# Shaping a nanobody against a Phycisphaerae cytoplasmic protein

Our target, from a cytoplasmic protein of a Phycisphaerae bacterium: MSDSEQPKLELEYPCQWEYRVIGGDEAAMRAAIEEVMEGRSHEVMAGGASAGGKWLTLIVTLEVVDEEERLALYEGLRNHEAIKIVL

Our starting nanobody: EVQLVESGGGLVQPGGSLRLSCAASGSISRIGDMAWYRQAPGKGRELVAGINSDGFTVYADSVKGRFTISRDNAKNTLYLQMNSLRPEDTAVYYCAFLIVLASDGNTFTYWGQGTLVTVSS

Modelled complex:
């Protein structure tokens, strides 16, 4: 499932979803992700070649069970001070 | 239905300037955070600059002081002013927007198709 082609269309849950988070402190960002995920199974990957940069992207991937969860996780990530931008 | 279209890329000499634009169209309630990424041949996609809904900006160290990100919320448009361009800035540049759809309030990240910037000596 990827969403961009079937716009605003019904996602079929459960589904895999990803968030891109941008911040300035990788350790703090990883801690923030763990806090927001509340024990949910997830993967975190580096978002490309960020050679020596102050600002970095982490990609968080997990299975979300419904729209309420997907939007709640987005809000949790965006509200954490270690995370400056969520995509 | 929602589309992001980048423009402003092209061929430029080292030291030159370009201004990239990314405009969103479609049934949009609001736009959240935005960013520019780039991908050079044989490399992964990397963050260039980002701007959140409050106007906070971030820049990759490699472009800081040379590039400026800005947004015009009335036009649903993101900009990247690129000054003092170098051959290593050569890449396809992509915009990404977090968009809340007008139809049902769902929130998705959309990507543009990319615009090529070539800085040749």
């Amino acid at each position: 499932m990827s969403d961009s082609e079937q716009p605003k269309l019904e996602l079929e849950y459960p589904c895999q979803w990803e968030y891109r988070v941008i911040g300035g402190d990788e350790a703090a960002m990883r801690a923030a992700i763990e806090e927001v995920m509340e024990g949910r199974s997830h993967e975190v990957m580096a978002g490309g070649a960020s050679a020596g940069g102050k600002w970095l992207t982490l990609i968080v991937t997990l299975e979300v069970v419904d729209e309420e969860e997907r939007l709640a996780l987005y809000e949790g990530l965006r509200n954490h001070e270690a995370i400056k931008i969520v995509l | 239905e929602v589309q992001l279209v980048e423009s402003g890329g092209g061929l430029v000499q080292p030291g030159g300037s370009l201004r990239l634009s990314c405009a969103a169209s479609g049934s949009i309630s609001r736009i959240g955070d935005m960013a520019w990424y780039r991908q050079a041949p044989g490399k992964g996609r990397e963050l260039v600059a980002g701007i959140n809904s409050d106007g906070f900006t971030v820049y990759a160290d490699s472009v800081k002081g040379r590039f400026t990100i800005s947004r015009d919320n009335a036009k649903n448009t993101l900009y990247l002013q690129m000054n003092s361009l170098r051959p290593e800035d050569t890449a396809v540049y992509y915009c990404a927007f977090l968009i809340v759809l007008a139809s049902d309030g769902n929130t998705f990240t959309y990507w543009g198709q990319g615009t090529l910037v070539t800085v040749s000596s």

Let's begin with the site. On the target, a helix presents E67, R70, L71, Y74 and R78. Beside it lie strand residues W17, R20, I22 and K84 through L87, with L11 and W55 in loops. The nanobody meets this surface with all three CDR loops and part of its framework.

Every structure and outcome we discuss is computed, and none is measured. Numbering runs sequentially along each chain, with no antibody scheme. Each round makes substitutions in the nanobody and compares the result with the reference, our best design so far.

## Round 1: F97Y/F108N

Our first flag, on F97Y/F108N in CDR3, is a large predicted affinity loss. Binder F108 rests against target L11 and W17, whereas asparagine only grazes P7 and W17. Position 97 loses its faint touch on target L87, and binder N106 its hydrogen bond to E67. Stripping a ring from a hydrophobic patch is a plausible cause, though the substitutions come together.

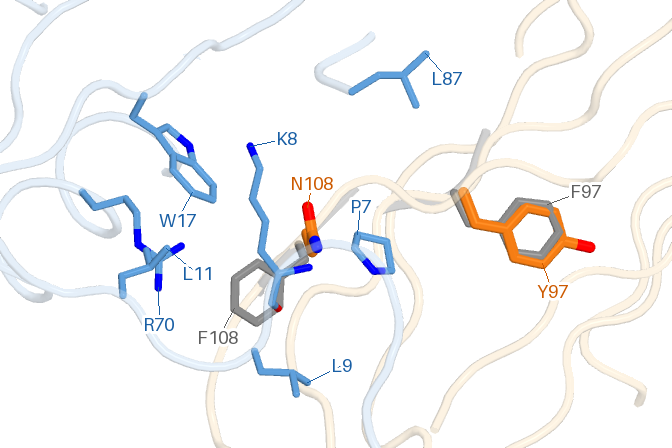
F97Y/F108N near target L11, W17 and L87, with old side chains gray, new ones orange and target residues blue. Here and below, any dashes link polar atoms that lie close in one sampled model; a bond that most other predictions lack is treated as absent in the text.

## Round 2: N52L/L101W

Should we make N52L/L101W, predicted recognition of the target deteriorates sharply. In CDR2, N52 hydrogen-bonds to the backbone of target K84, which a leucine side chain cannot do. L101, in CDR3, has no steady contact to lose. The model cannot place this variant reliably, so either substitution could be responsible.

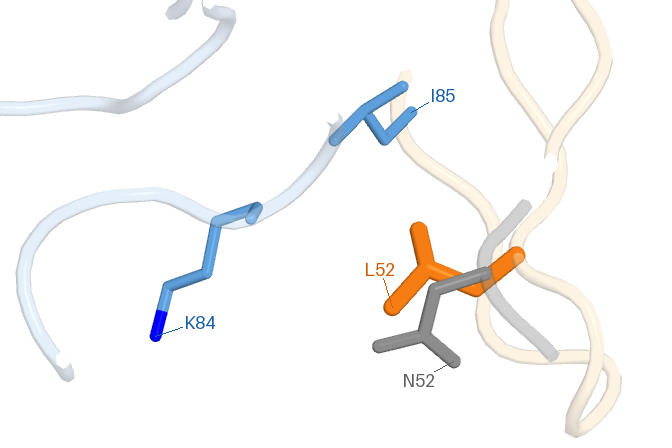
N52L beside target K84 and I85.

## Round 3: L98V/T109K

L98V/T109K, in CDR3, is predicted to be indistinguishable from the reference. Valine keeps leucine's contact with target Y74 and adds L87. Lysine, like the threonine before it, lies against L87, and it forms a salt bridge with target E18 while approaching the positive R20. Attraction and repulsion may cancel. We keep the starting design.

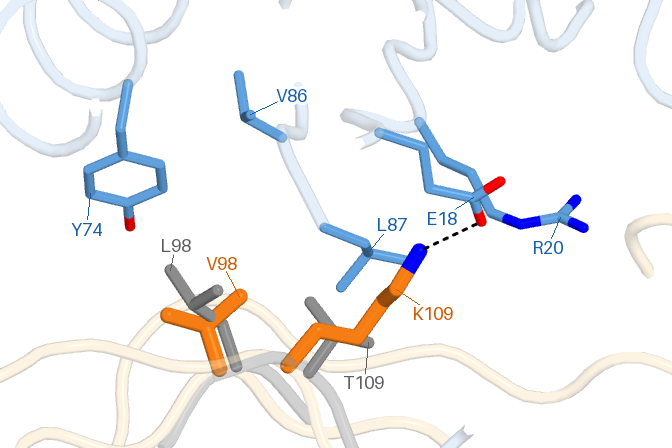
L98V/T109K among target E18, R20, Y74 and L87.

## Round 4: D33T

For D33T, the flag is a large predicted drop in affinity. This CDR1 aspartate forms a salt bridge with target R78, sits against I85 and hydrogen-bonds to the backbone of V86. With threonine, no dependable complex emerges. Since this is a lone substitution, we can infer that a neutral hydroxyl is a poor stand-in for the carboxylate tying helix to strand.

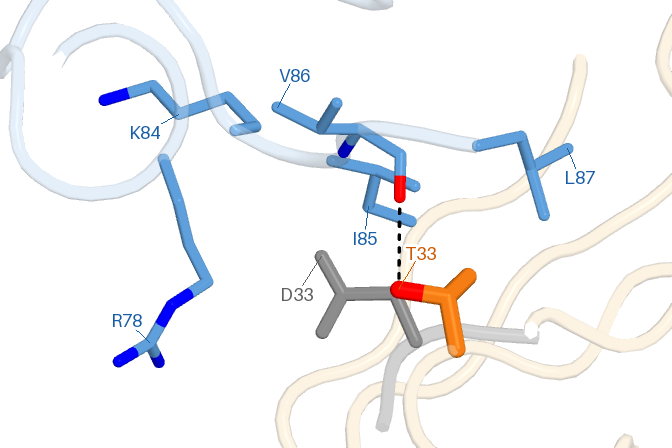
D33T with target R78, I85 and V86.

## Round 5: D33L/Y59I

If we make D33L/Y59I, modelled recognition falls steeply. Leucine is roughly aspartate's shape but offers neither charge nor side-chain hydrogen bonding. Y59, in CDR2, only brushes target W55 beforehand. The variant's placement is uncertain, and the previous round makes position 33 the likelier culprit.

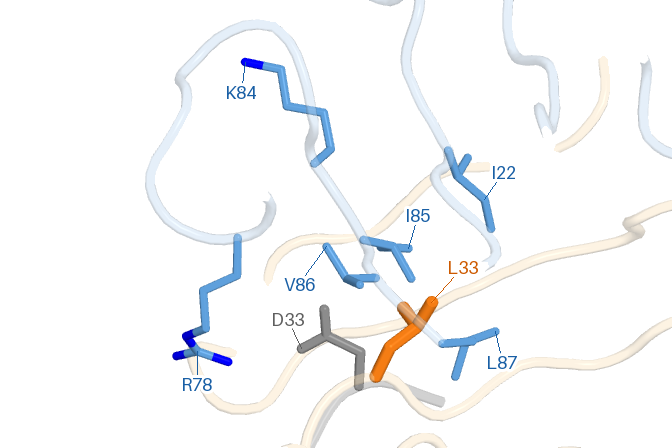
D33L laid onto the reference pose, near target R78, I85 and V86.

## Round 6: M34A/N106T

M34A/N106T is predicted to bind tighter than the reference. In CDR1, either residue at 34 only skims target I85 and L87. In CDR3, threonine retains asparagine's hydrogen bonds to target E67 and R70, while packing less against E67. These contacts don't explain the gain, and we can't divide the credit. Both substitutions go into the new reference.

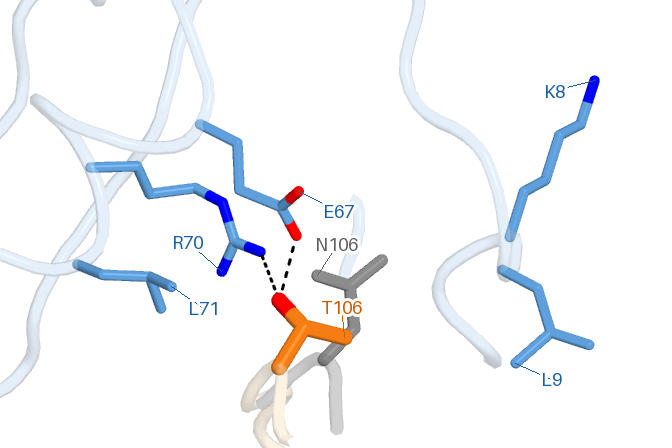
N106T beside target E67, R70 and L71.

## Round 7: L101A

The flag on L101A is a predicted affinity loss. This CDR3 leucine has no lasting target contact, and alanine merely grazes target L9. Yet binder T106 loses its hydrogen bond to R70. Perhaps leucine supports the loop's shape, so that trimming it disturbs a contact further along.

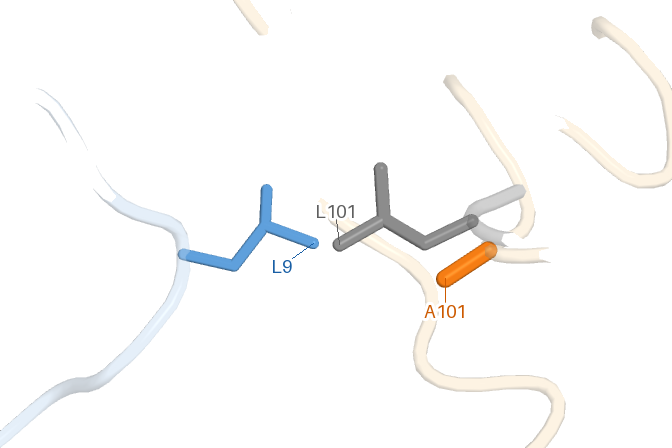
L101A near target L9.

## Round 8: I31V/T107V

Should we make I31V/T107V, predicted recognition continues much as before. Position 31, in CDR1, stays clear of the target. At 107, in CDR3, valine matches threonine's size, its backbone hydrogen bond to target R70 and its contact with L71, so the hydroxyl looks dispensable. Binder A96 also settles against target L87, but the reference stands.

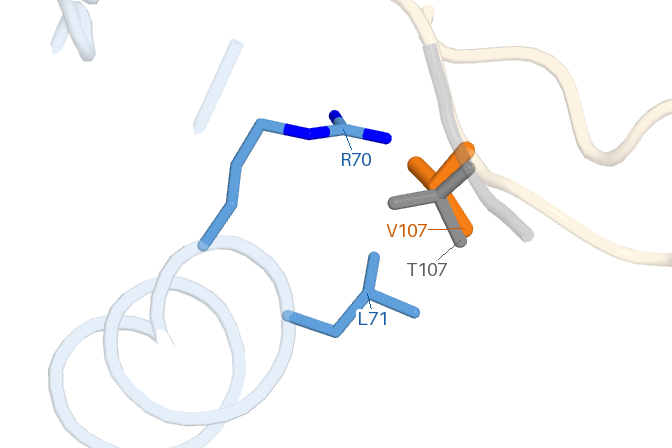
T107V with target R70 and L71.

## Round 9: G32L/D104N

G32L/D104N comes out tighter than the reference in the prediction. In CDR1, leucine leans on target R78, where glycine makes no steady contact. In CDR3, asparagine removes a negative charge close to target E67 and makes no stable contact itself. Binder A96 meets L87 here too. Added packing and relieved repulsion could each help, and we carry both substitutions forward.

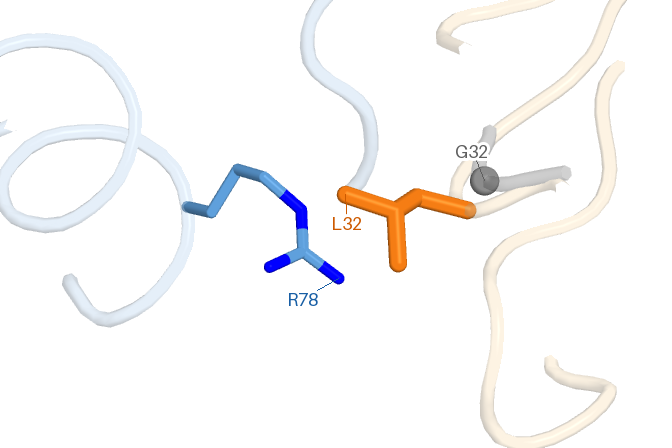
G32L next to target R78.

## Round 10: I51M/T106V

We flag I51M/T106V for a predicted loss of affinity. Position 51, in CDR2, only brushes target I85 either way. At 106, valine trades threonine's hydrogen bonds to target E67 and R70 for packing against E67 and L71. This charged spot seems to prefer a polar partner, although methionine may contribute to the loss.

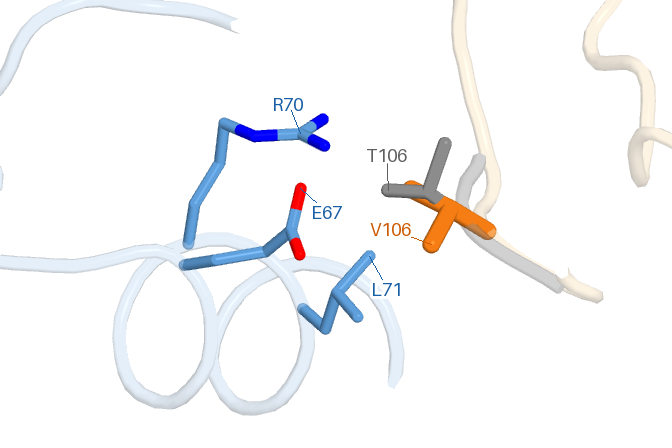
T106V against target E67, R70 and L71.

## Round 11: L98W

Make L98W, and predicted recognition deteriorates badly. Tryptophan keeps this CDR3 position on target Y74 and reaches L87, but the whole nanobody shifts. New contacts appear, including a hydrogen bond from binder D33 to Y74. Meanwhile binder Y37, L47 and V58 lose their holds on target T57, I22 and W55, respectively. Valine is tolerated here in round 3, so the large ring probably crowds the interface.

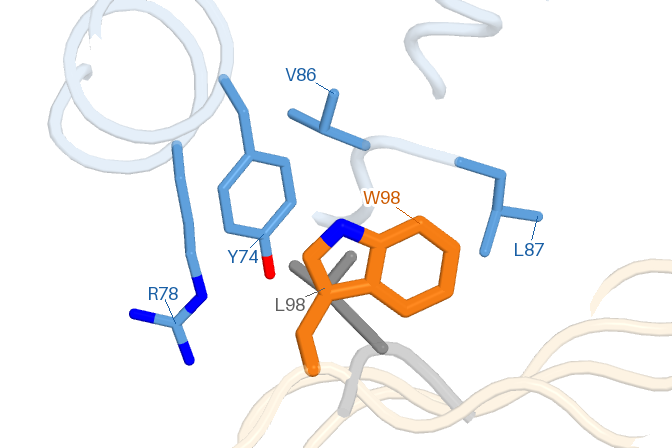
L98W among target Y74, R78 and L87.

## Round 12: L32E/D33Y

L32E/D33Y, in CDR1, is expected to bind far more loosely than the reference. We give up leucine's packing on target R78 and aspartate's links to R78 and the strand, and no trustworthy pose results. Glutamate next door evidently doesn't make up for the missing aspartate, though we can't judge it separately from the bulky tyrosine.

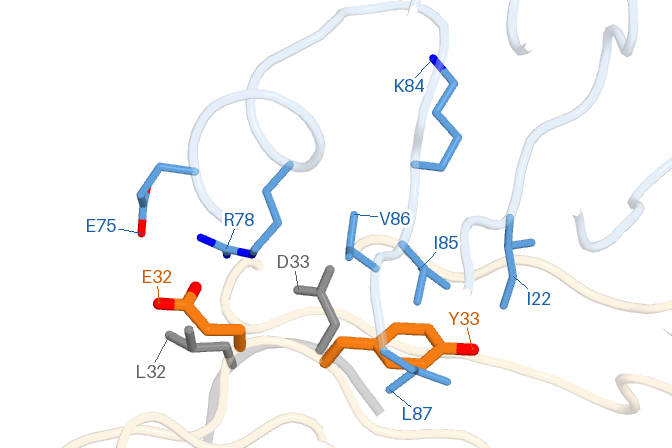
L32E/D33Y laid onto the reference pose, near target R78, I85 and V86.

## Round 13: L32V/F108Y

The flag on L32V/F108Y is no real change in predicted affinity. Valine still rests on target R78. In CDR3, tyrosine keeps phenylalanine's contacts with target L11 and W17 while giving up P7, L9 and R70. That suggests the ring against L11 and W17 is the part that matters. Neither substitution is kept.

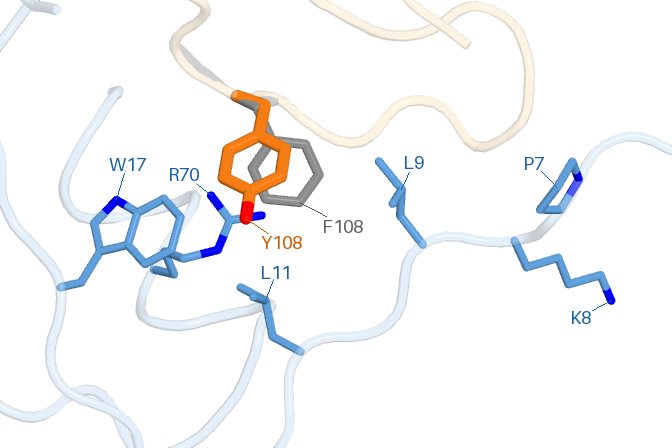
F108Y with target P7, L9, L11, W17 and R70.

## Round 14: T107I

Should we make T107I, predicted recognition improves. The backbone hydrogen bond from this CDR3 position to target R70 survives, and isoleucine now nestles against L71 and Y74, although binder F108 lets go of L9. Valine brings no gain in round 8, so isoleucine's extra carbon may supply the reach to Y74. This becomes our reference.

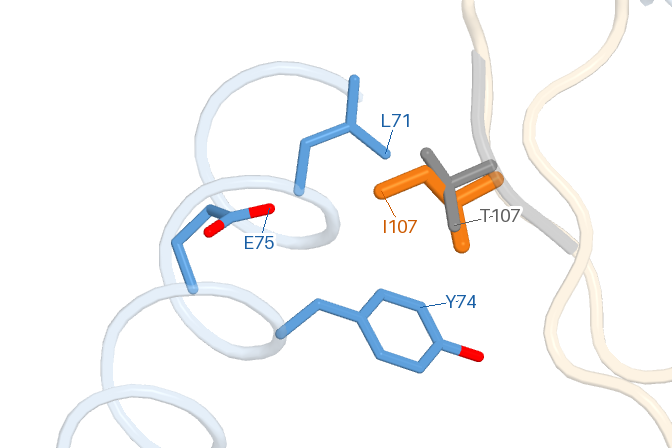
T107I beside target L71, Y74 and E75.

## Round 15: T57I/G105R

T57I/G105R is modelled as binding about as well as the reference. Binder position 57, in CDR2, has no steady target contact before or after. In CDR3, arginine adds only a glancing touch on target L71. Binder R30 moves away from the like-charged R78 without evident benefit, and we leave both substitutions behind.

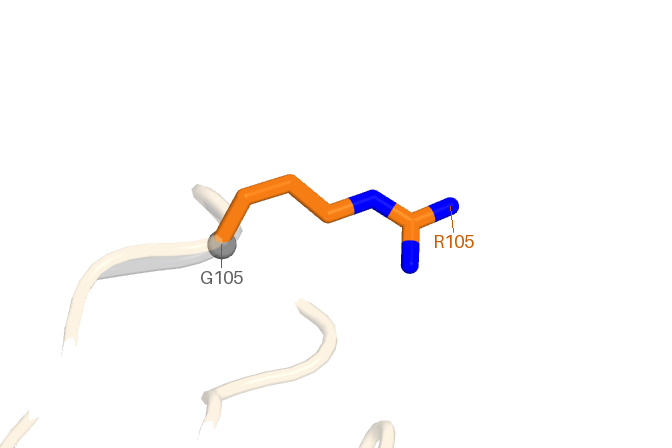
G105R, with no target residue close enough to be drawn.

## Round 16: N52F/Y110N

Our flag on N52F/Y110N is a large predicted affinity loss. In CDR2, phenylalanine lies against target K84 and I85 but forfeits the hydrogen bond to K84's backbone. In CDR3, position 110 goes from no steady contact to grazing target P7. Binder V58 also leaves I85, and F108 leaves L11. Together with round 2, this points toward the asparagine's hydrogen bond, though neither round isolates it.

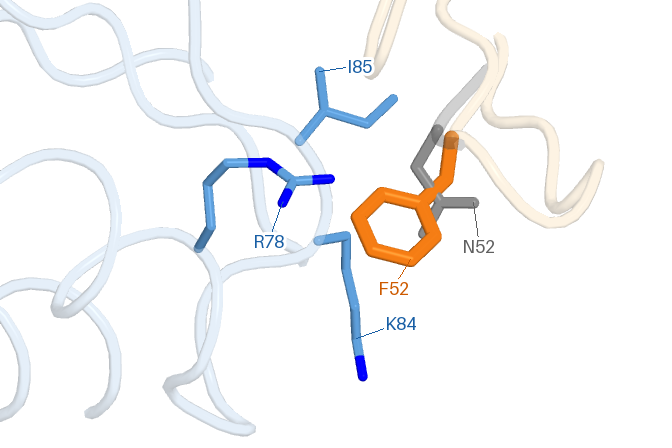
N52F near target R78, K84 and I85.

## Round 17: L32Y/A34M

With L32Y/A34M in CDR1, predicted recognition is essentially unaltered. Tyrosine takes over leucine's packing on target R78, and the restored methionine only skims I85 and L87. Binder D33 loses its salt bridge to R78, and S53 its hydrogen bond. In exchange, binder L98 gains contact with R78 and R30 moves away from it. These changes may offset one another, so the salt bridge alone may not explain D33's importance. The reference stays.

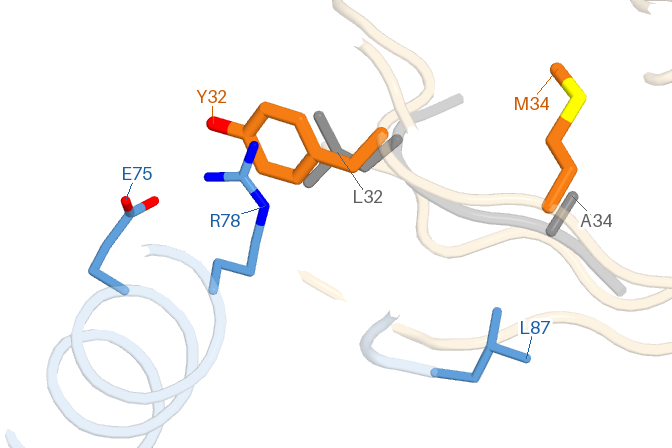
L32Y/A34M with target E75, R78 and L87.

## Round 18: S103R

S103R looks indistinguishable from the reference in predicted affinity. Neither serine nor arginine makes a lasting target contact from this CDR3 position, which probably faces solvent. Binder R30 again parts from target R78, with no advantage. We keep serine.

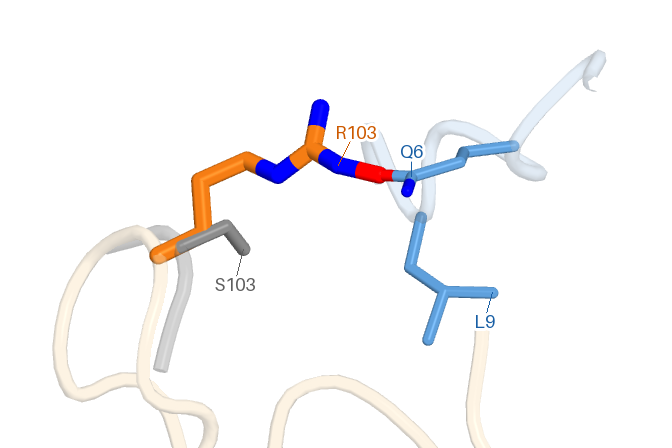
S103R near target Q6 and L9.

## Round 19: L32R/G50Y

For L32R/G50Y, we flag a steep predicted loss of affinity. In CDR1, arginine replaces the leucine on target R78, inviting repulsion. In CDR2, tyrosine replaces a glycine already grazing target I85, where space may be scarce. With no reliable pose for the variant, both explanations remain inferences.

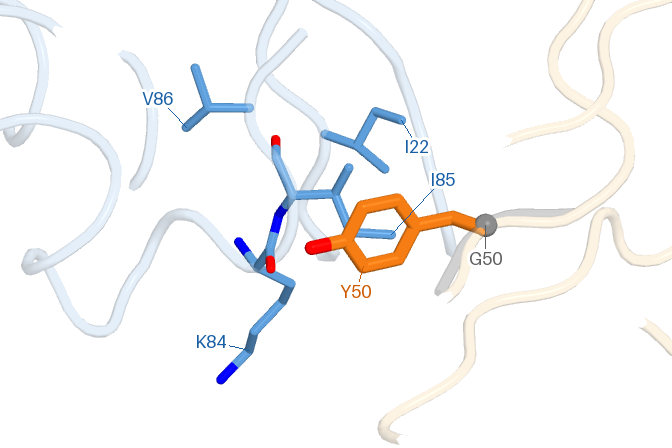
G50Y laid onto the reference pose, near target I22, K84, I85 and V86.

## The resulting design

Our best design comes from round 14 and carries G32L/M34A/D104N/N106T/T107I. Its interface is modelled with confidence, and it is predicted to bind far better than the start.

Here is its sequence: EVQLVESGGGLVQPGGSLRLSCAASGSISRILDAAWYRQAPGKGRELVAGINSDGFTVYADSVKGRFTISRDNAKNTLYLQMNSLRPEDTAVYYCAFLIVLASNGTIFTYWGQGTLVTVSS

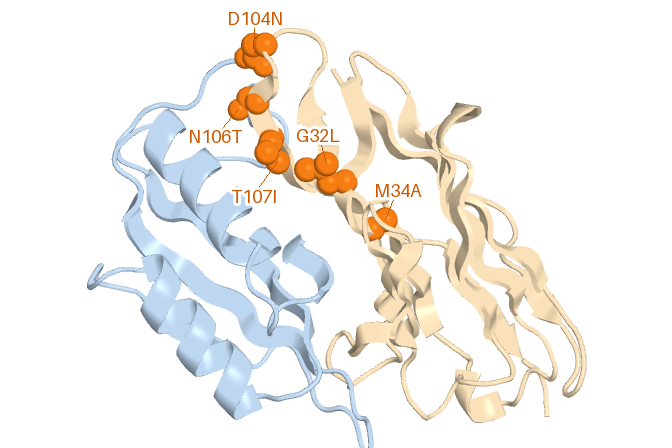
The whole final complex, with the target pale blue, the binder pale orange and side chains that differ from the start as orange spheres.

## What this target wants

At the target's terminal strand, the predictions favor precise polar contacts. Keep aspartate at binder 33, facing R78 and the V86 backbone, since every replacement tried fares badly. Asparagine at 52, bonded to the K84 backbone, also looks worth keeping, though that evidence comes from paired substitutions.

Along the target's helix, they favor isoleucine at binder 107 against L71 and Y74, and a modest aliphatic residue at 98. Position 106 appears to suit a small hydrogen-bonding side chain facing E67 and R70, with a neutral residue at 104. At 32, leucine, valine and tyrosine all serve against R78.

Around these, they favor an aromatic ring at binder 108 on target L11 and W17, and leucine at 101, perhaps as loop support. Binder F56 and V58 cover target W55, while framework L47 and W111 meet I22 and R20, although no round tests those positions.

The predictions argue against tryptophan at binder 98 and against trading hydrogen bonds for hydrophobic contact at 52 or 106. More tentatively, they discourage bulk at 50 and positive charge at 32. Arginines at 103 and 105, which hardly reach the target, offer no predicted gain.